A tryptophan in a loop stands out at this site on a C-methyltransferase domain-containing protein from a Pelagibacterales bacterium, where most other residues lie in helices. The binder is a helical miniprotein of 81 residues. All structures and binding effects described here are computed, and none has been measured.

Target sequence: MESRNIKLTKNLQKKIYKVRENVRKNILKLKSKNSKVIGYGSPAKATTALNFFGISSEIECIVEDNKLKHGKFLPGMNIPIVSRSEIKPKPDYALVLAWNFFDEIKKNNIDLAQKFINIKDLES

Starting binder sequence: DDEEEELLKAFFSVFIENPTEEEKKLLKEFLDALGKEDFKALSKSLSDMFWHVMFNHPDVFEKAIEILEALDDDDDDDDDD

Predicted structure:
């Protein structure tokens, strides 16, 4: 029982660190060709995720529908929160941070970016 | 207290203490994978649980990461030599 808990903790640790490393690496690969990457998702959820992955300057801005948040920055980060009308020129990638709403976000925002990427897909 | 136990308690509390229907489903998938010793399914279920906690329970997530980093980063104390 306790030895099983130790093994489970090690598996969880390995998984968490592997996800962190793979997401960082895959975002850096997107940027390696001078690609322009924006984020899409709730600023609060974006802040938690981006802090964990150590991603800041690789994302040019976060697109948010709530006008009250426009003109602000993600807490502790140099990533501005903007409306879709401020996105010019069209970026190469929209990184969808609200991973479980990816299909709806892509469908409703098809013209926002050349390609949409679900952040959860970058874990491997 | 054992930091490893503290990590498990922090992380799994989301799925045990008054869970939503989605959280019940995630835990069930994890326990099923664990009981079958299906390590591919286990890895996937841990991933799904991790993403859920990160996005829906940021306070729990940040606590769990703090514990996890304390477990790993303490062996790097030599920087201040």
């Amino acid at each position: 029982m306790e030895s099983r808990n130790i093994k489970l903790t090690k598996n969880l640790q390995k998984k968490i660190y592997k996800v962190r490393e793979n997401v960082r690496k895959n975002i850096l690969k997107l940027k390696s060709k001078n690609s322009k990457v924006i984020g899409y998702g709730s600023p609060a959820k974006a802040t938690t995720a981006l802090n964990f992955f150590g991603i800041s300057s690789e994302i040019e801005c976060i697109v948010e529908d709530n006008k009250l948040k426009h003109g602000k920055f993600l807490p502790g980060m140099n990533i501005p929160i903007v409306s879709r009308s401020e996105i010019k020129p069209k970026p190469d990638y929209a990184l969808v941070l609200a991973w479980n709403f990816f299909d709806e976000i892509k469908k409703n925002n098809i013209d926002l970016a050349q390609k949409f990427i679900n952040i959860k897909d970058l874990e491997s | 207290d054992d930091e490893e136990e503290e990590l498990l308690k922090a992380f799994f509390s989301v799925f045990i203490e008054n869970p939503t229907e989605e959280e019940k489903k995630l835990l069930k998938e994890f326990l099923d994978a664990l009981g079958k010793e299906d390590f591919k399914a286990l890895s996937k279920s841990l991933s799904d649980m991790f993403w859920h906690v990160m996005f829906n329970h940021p306070d729990v997530f940040e606590k769990a990461i703090e514990i996890l980093e304390a477990l790993d980063d303490d062996d790097d104390d030599d920087d201040d030599d």

The loop tryptophan is the target's W99, which meets W51 and F55 from the binder's third helix. The binder's first helix lies against target L8, T9 and L12, and its fourth runs past target Y17, R20, T48 and F52. Each round makes substitutions in the reference, the best binder so far, and is compared with it.

The first round changes D to T at position 72, and the modeled complex suggests that binding stays about the same. In the binder's fourth helix, D72 rests against target Y17 and hydrogen-bonds to it, whereas threonine bonds to target Q13. One polar contact appears to replace another, and the reference stays.

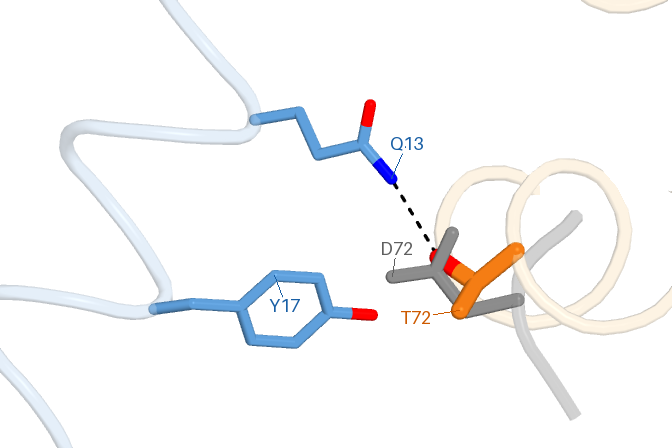
D to T at position 72 beside Q13 and Y17, with the old side chain gray, the new one orange and target residues blue. Here and below, any dashes link polar atoms that lie close in one sampled model; only those that persist from model to model count as bonds in the text.

In silico, L to A at position 46 with F to L at position 55 should lower affinity sharply. In the third helix, alanine is too short to keep the contacts of L46 with target N11 and L12. Leucine at 55 retains target K45 and W99 but gives up A49 and L97. Either loss could contribute.

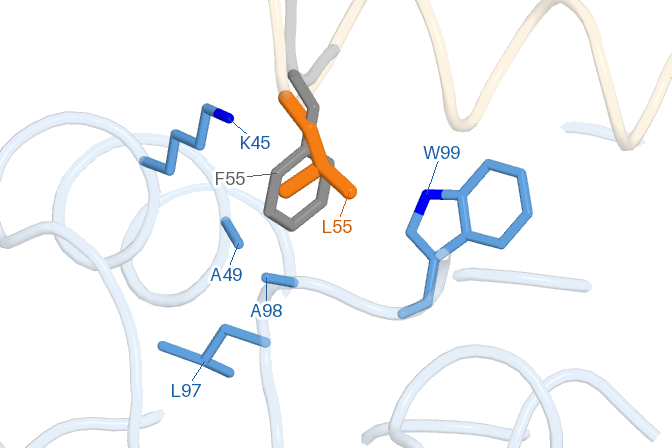
F to L at position 55, with target K45, A49, L97 and W99.

Once F to H at position 12 and W to V at position 51 are introduced, the predicted interaction weakens greatly. The modeling finds no reliable placement for the binder, so the new contacts are unknown. In the reference, binder F12 touches target L8, while W51 lies among target V19, V23, F53, W99, I119 and K120 and hydrogen-bonds to E123. Valine could hardly fill that space, although the histidine may share responsibility.

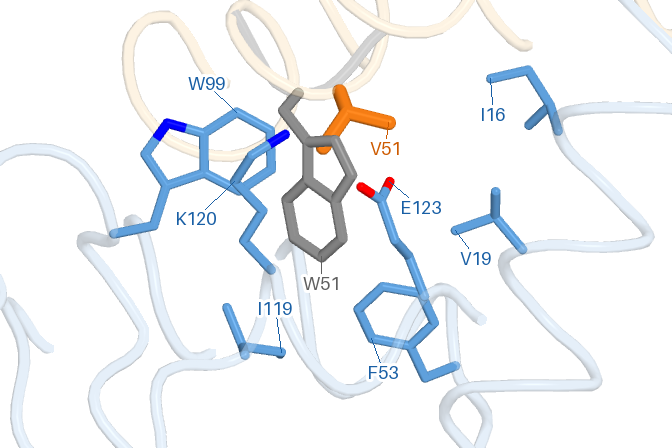
W to V at position 51, with target V19, F53, W99 and E123.

The next round changes only W to Y at position 51, and the model suggests much looser binding. Tyrosine still bonds to target E123, but its single ring no longer reaches V23 or F53. Elsewhere, binder E22 gains a hydrogen bond to target N100, binder S43 loses its bond to target K15, and binder K44 comes near the like-charged target K120. The hydrogen bond at 51 seems insufficient without the breadth of tryptophan's double ring.

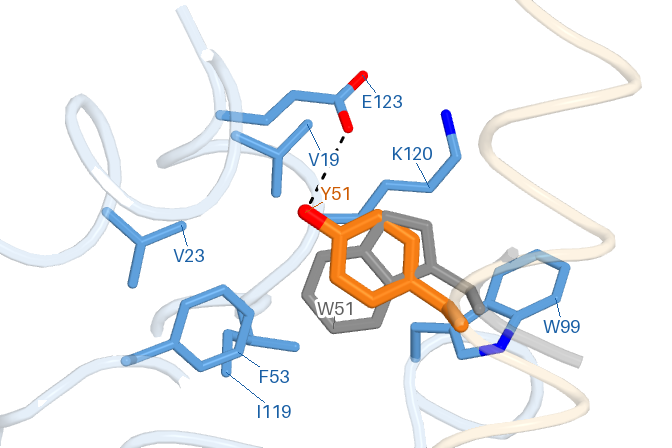
W to Y at position 51, with target V23, F53, W99 and E123.

By computation, W to D at position 51 with M to Q at position 54 should reduce affinity severely. No dependable binding arrangement emerges. Binder M54 normally covers target A49 and F53, so both substitutions bring polar groups to a largely nonpolar surface. Aspartate might also repel target E123.

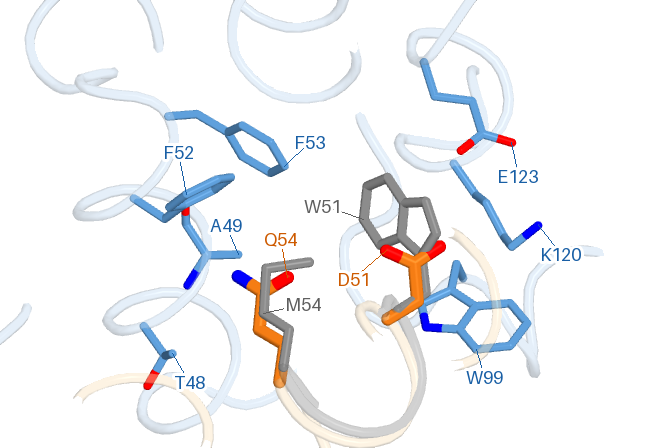
W to D at position 51 and M to Q at position 54, laid onto the reference's pose near target A49, F53 and E123.

With W to R at position 51, the predicted interaction becomes far weaker, again without a trustworthy placement. Arginine could in principle pair with target E123, but it would carry a positive charge toward target K120 and the hydrophobic residues that surround the tryptophan. Length is apparently no replacement for a broad, neutral ring.

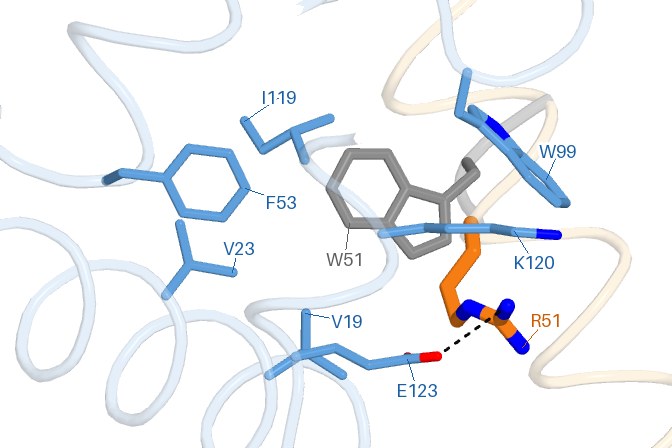
W to R at position 51, with target V19, F53, K120 and E123.

The modeled complex suggests that F to I at position 55 loosens binding. Like leucine, isoleucine keeps target K45 and W99 and loses A49 and L97. That smaller footprint may contribute, though the contacts alone do not establish the cause. The starting binder remains the reference.

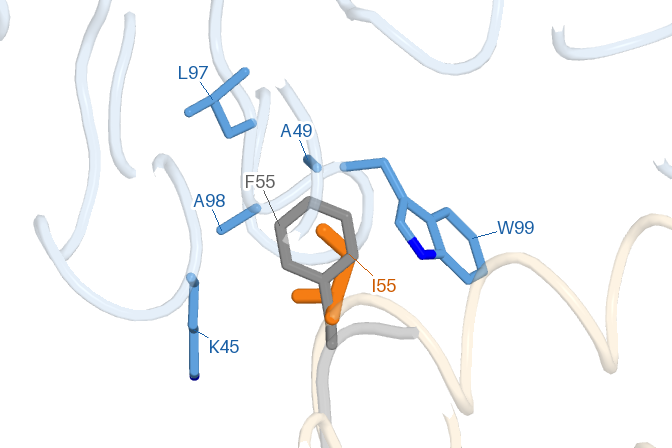
F to I at position 55, with target K45, A49, L97 and W99.

In silico, S to Q at position 47 with D to H at position 72 should lower affinity markedly. Binder S47, a helical turn from W51, hydrogen-bonds to target E123; the longer glutamine only grazes E123 and V19. Histidine abandons target Y17 and merely brushes Q13. Two hydrogen bonds thus go unreplaced, which may explain the decline.

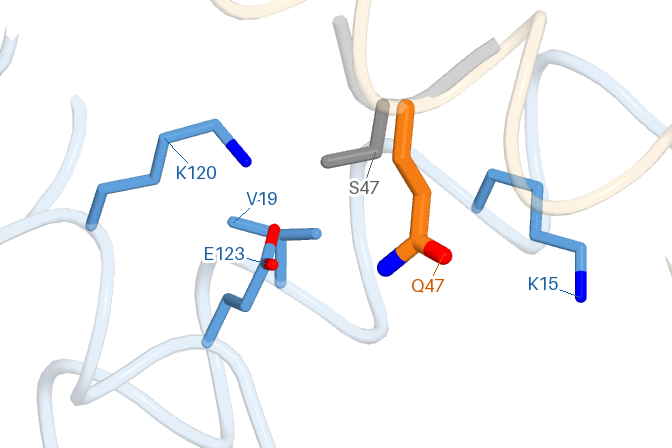
S to Q at position 47, with target V19 and E123.

Once E to D at position 62 and I to S at position 65 enter the fourth helix, the predicted interaction weakens considerably. Either acid at 62 makes only marginal contact with target T48. Binder I65, however, sits against target F52, which the small, polar serine scarcely reaches. Losing that hydrophobic contact is a plausible cause, though it is not tested separately.

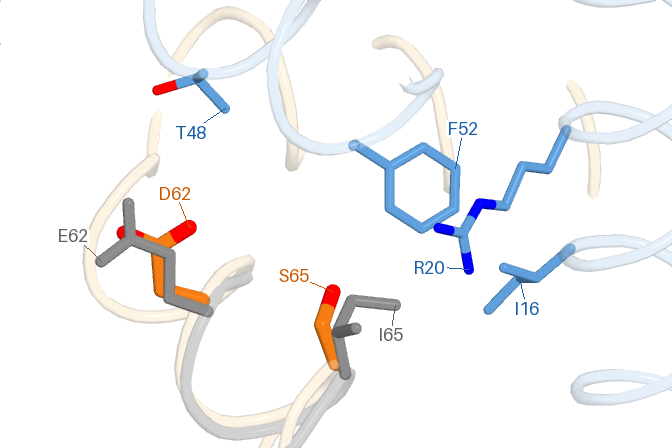
I to S at position 65 and E to D at position 62, with target T48 and F52.

The model suggests that F to L at position 11, in the first helix, loosens binding. Both side chains meet target L12, and nearby binder L46 loses its contact with target N11. The contacts explain little, but the smaller leucine may cover the target helix less fully.

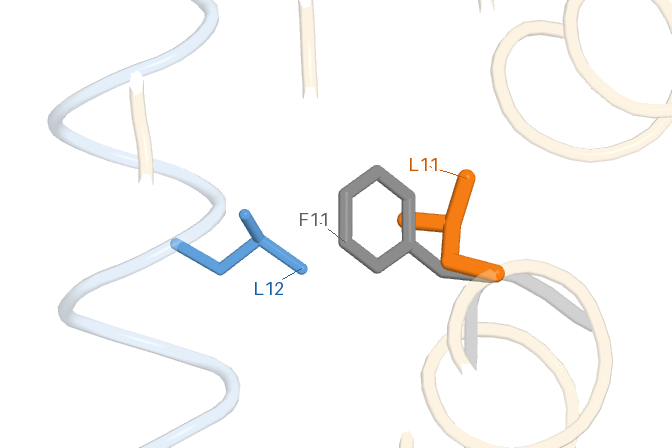
F to L at position 11, with target L12.

Computationally, F to Y at position 11 with W to F at position 51 should lower affinity steeply. Tyrosine keeps the contact with target L12. Phenylalanine misses target V23 and F53 and cannot hydrogen-bond to E123, although binder S47 gains a bond to target K120. This resembles the earlier single ring at 51, but a cost at 11 cannot be excluded.

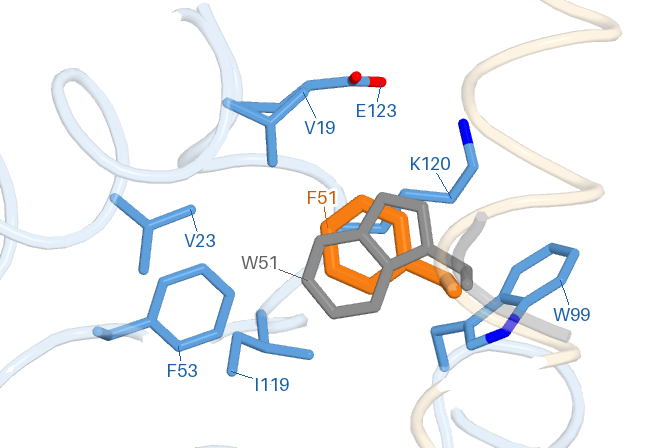
W to F at position 51, with target V23, F53, W99 and E123.

Once L to F at position 7 and D to T at position 72 are introduced, the predicted interaction strengthens. In the first helix, L7 hardly reaches target T9 and L12, whereas phenylalanine settles against both. Threonine sits only loosely by target Q13 and Y17, and binder E62 gains a hydrogen bond to target T48. Because T72 alone made little difference, the added nonpolar surface at 7 is the likely source of the gain. Both substitutions pass into the new reference.

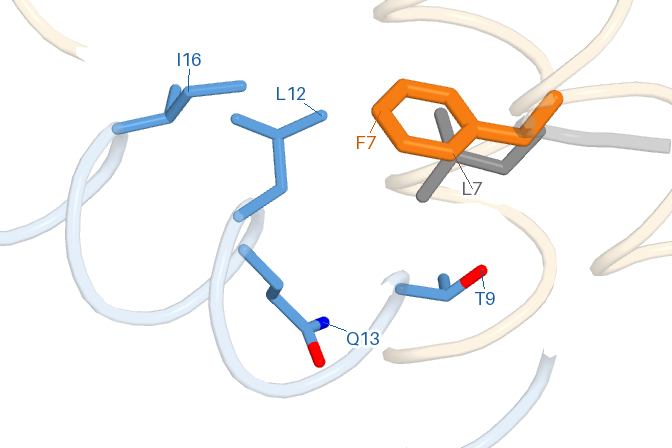
L to F at position 7, with target T9 and L12.

The modeled complex suggests that F to D at position 55 with P to A at position 58 leaves binding essentially unchanged. Aspartate gives up target L97, A98 and F101, which F55 touches in this reference, but keeps W99 and forms a salt bridge with target K45. Alanine, in the fourth helix, has less contact with target T48 than proline does. The charge pair may offset the lost packing. Neither substitution is kept.

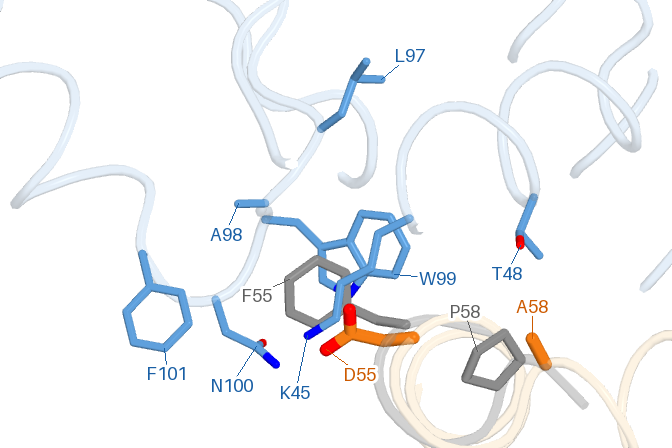
F to D at position 55 and P to A at position 58, with target K45, T48 and W99.

In silico, L to M at position 71 with T to G at position 72 should not appreciably alter affinity. Leucine and methionine both just skim target T9, and glycine retains only a faint contact with target Q13. This end of the fourth helix seems to have little to lose, and the reference stands.

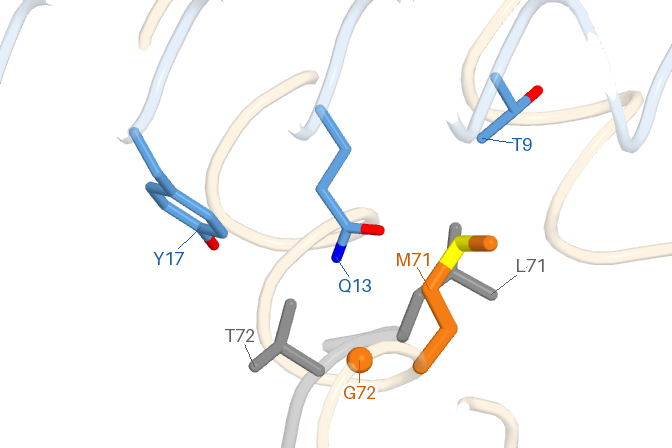
L to M at position 71 and T to G at position 72, with target T9, Q13 and Y17.

With H to V at position 52 and F to V at position 55, the predicted interaction persists almost unaltered. Position 52 remains at the fringe of target W99, valine at 55 keeps only W99, and binder S47 gains contact with target K15. The contacts do not explain why this pair is tolerated when isoleucine at 55 was costly, though the reference differs. The pair is not retained.

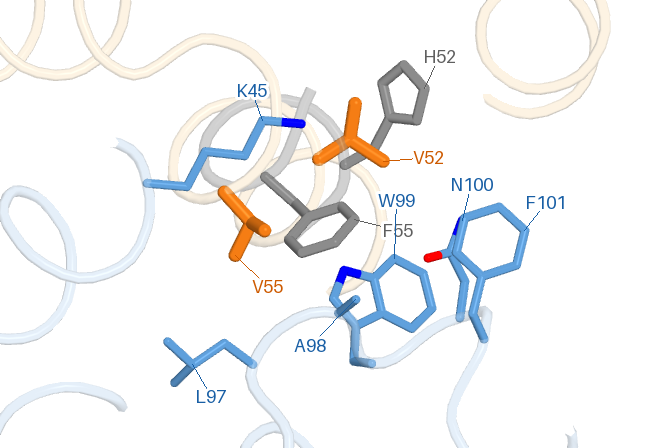
F to V at position 55 and H to V at position 52, with target K45, L97 and W99.

The model suggests that L to I at position 46 tightens binding. In this reference leucine contacts target L12, while isoleucine reaches both L12 and K15. Binder F12 also gains target L12, and binder F50 gains target F53. Since the two side chains are equal in size, the earlier branch point of isoleucine probably fits this surface better. I46 joins the reference.

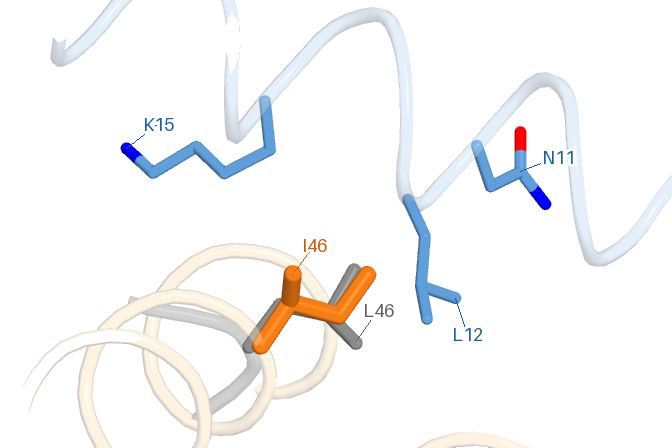
L to I at position 46, with target N11, L12 and K15.

In silico, F to W at position 11 with F to D at position 55 should raise affinity. The larger ring at 11 spans target L12 and I16. Aspartate trades target L97 and A98 for a salt bridge with K45 and a hydrogen bond to N100, while staying against W99. Binder M54 also reaches target W99, although binder D48 loses its salt bridge with target K120. Each new side chain appears suited to its surroundings, but neither is tested alone. Both are carried forward.

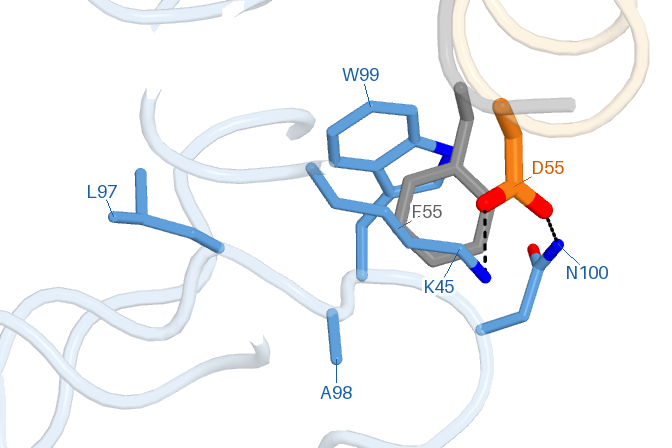
F to D at position 55, with target K45, W99 and N100.

Once S to W at position 43 is introduced in the third helix, the predicted interaction stays much as it is. Serine's hydrogen bond to target K15 gives way to a ring lying against target K14 and K15. Contact with flexible lysines may only repay the lost bond, and the reference keeps S43.

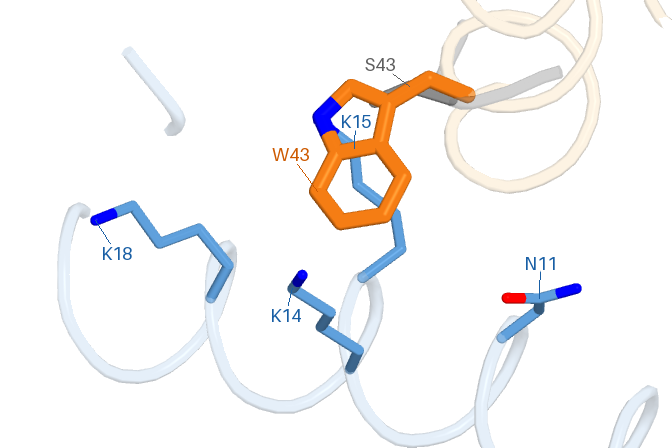
S to W at position 43, with target K14 and K15.

The modeled complex suggests that P to A at position 58 with E to M at position 69 hardly changes binding. Position 58 is marginal to target T48 either way. Methionine gives up the salt bridge from E69 to target R20 and only grazes Y17, R20 and F52, while binder L68 regains target I16. The salt bridge appears dispensable here, and the reference is unchanged.

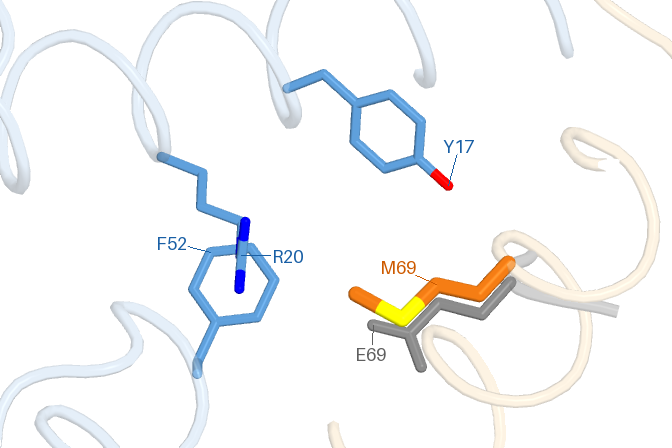
E to M at position 69, with target Y17, R20 and F52.

The best design overall therefore carries F7, W11, I46, D55 and T72. It is predicted to bind far better than the starting binder, with a confidently modeled interface.

Final binder sequence: DDEEEEFLKAWFSVFIENPTEEEKKLLKEFLDALGKEDFKALSKSISDMFWHVMDNHPDVFEKAIEILEALTDDDDDDDDD

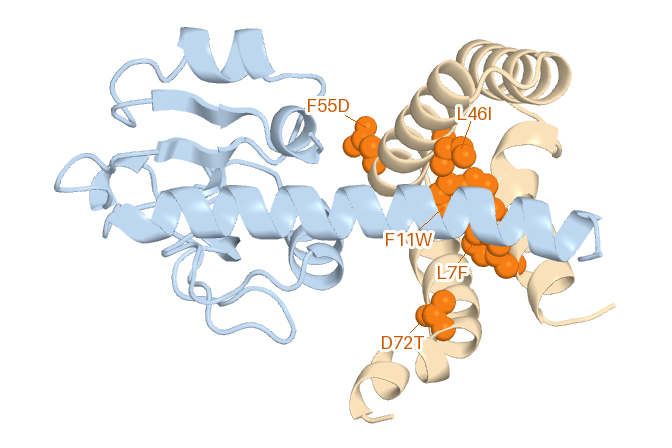
The whole final complex, with the target pale blue, the binder pale orange and the side chains that differ from the start as orange spheres.

The predictions favor, above all, tryptophan at binder position 51, filling the space among target V19, V23, F53 and W99 while hydrogen-bonding to E123. Every variant with a smaller or charged residue there fares far worse. Around it, binder F50, M54, F61 and I65 cover the nonpolar surface around target F52 and F53, and S47 supplies a second bond to E123. The models also favor generous hydrophobic coverage of target L12, with aromatic rings at binder positions 7 and 11 and isoleucine at 46. Position 55 need not be aromatic, since the best design places an aspartate there beside target K45 and N100, while positions 43, 58, 69, 71 and 72 tolerate some variation. The predictions argue against leucine at 11 and isoleucine at 55. On the less direct evidence of paired substitutions, they also discourage alanine at 46, glutamine at 47, and polar residues at 54 and 65.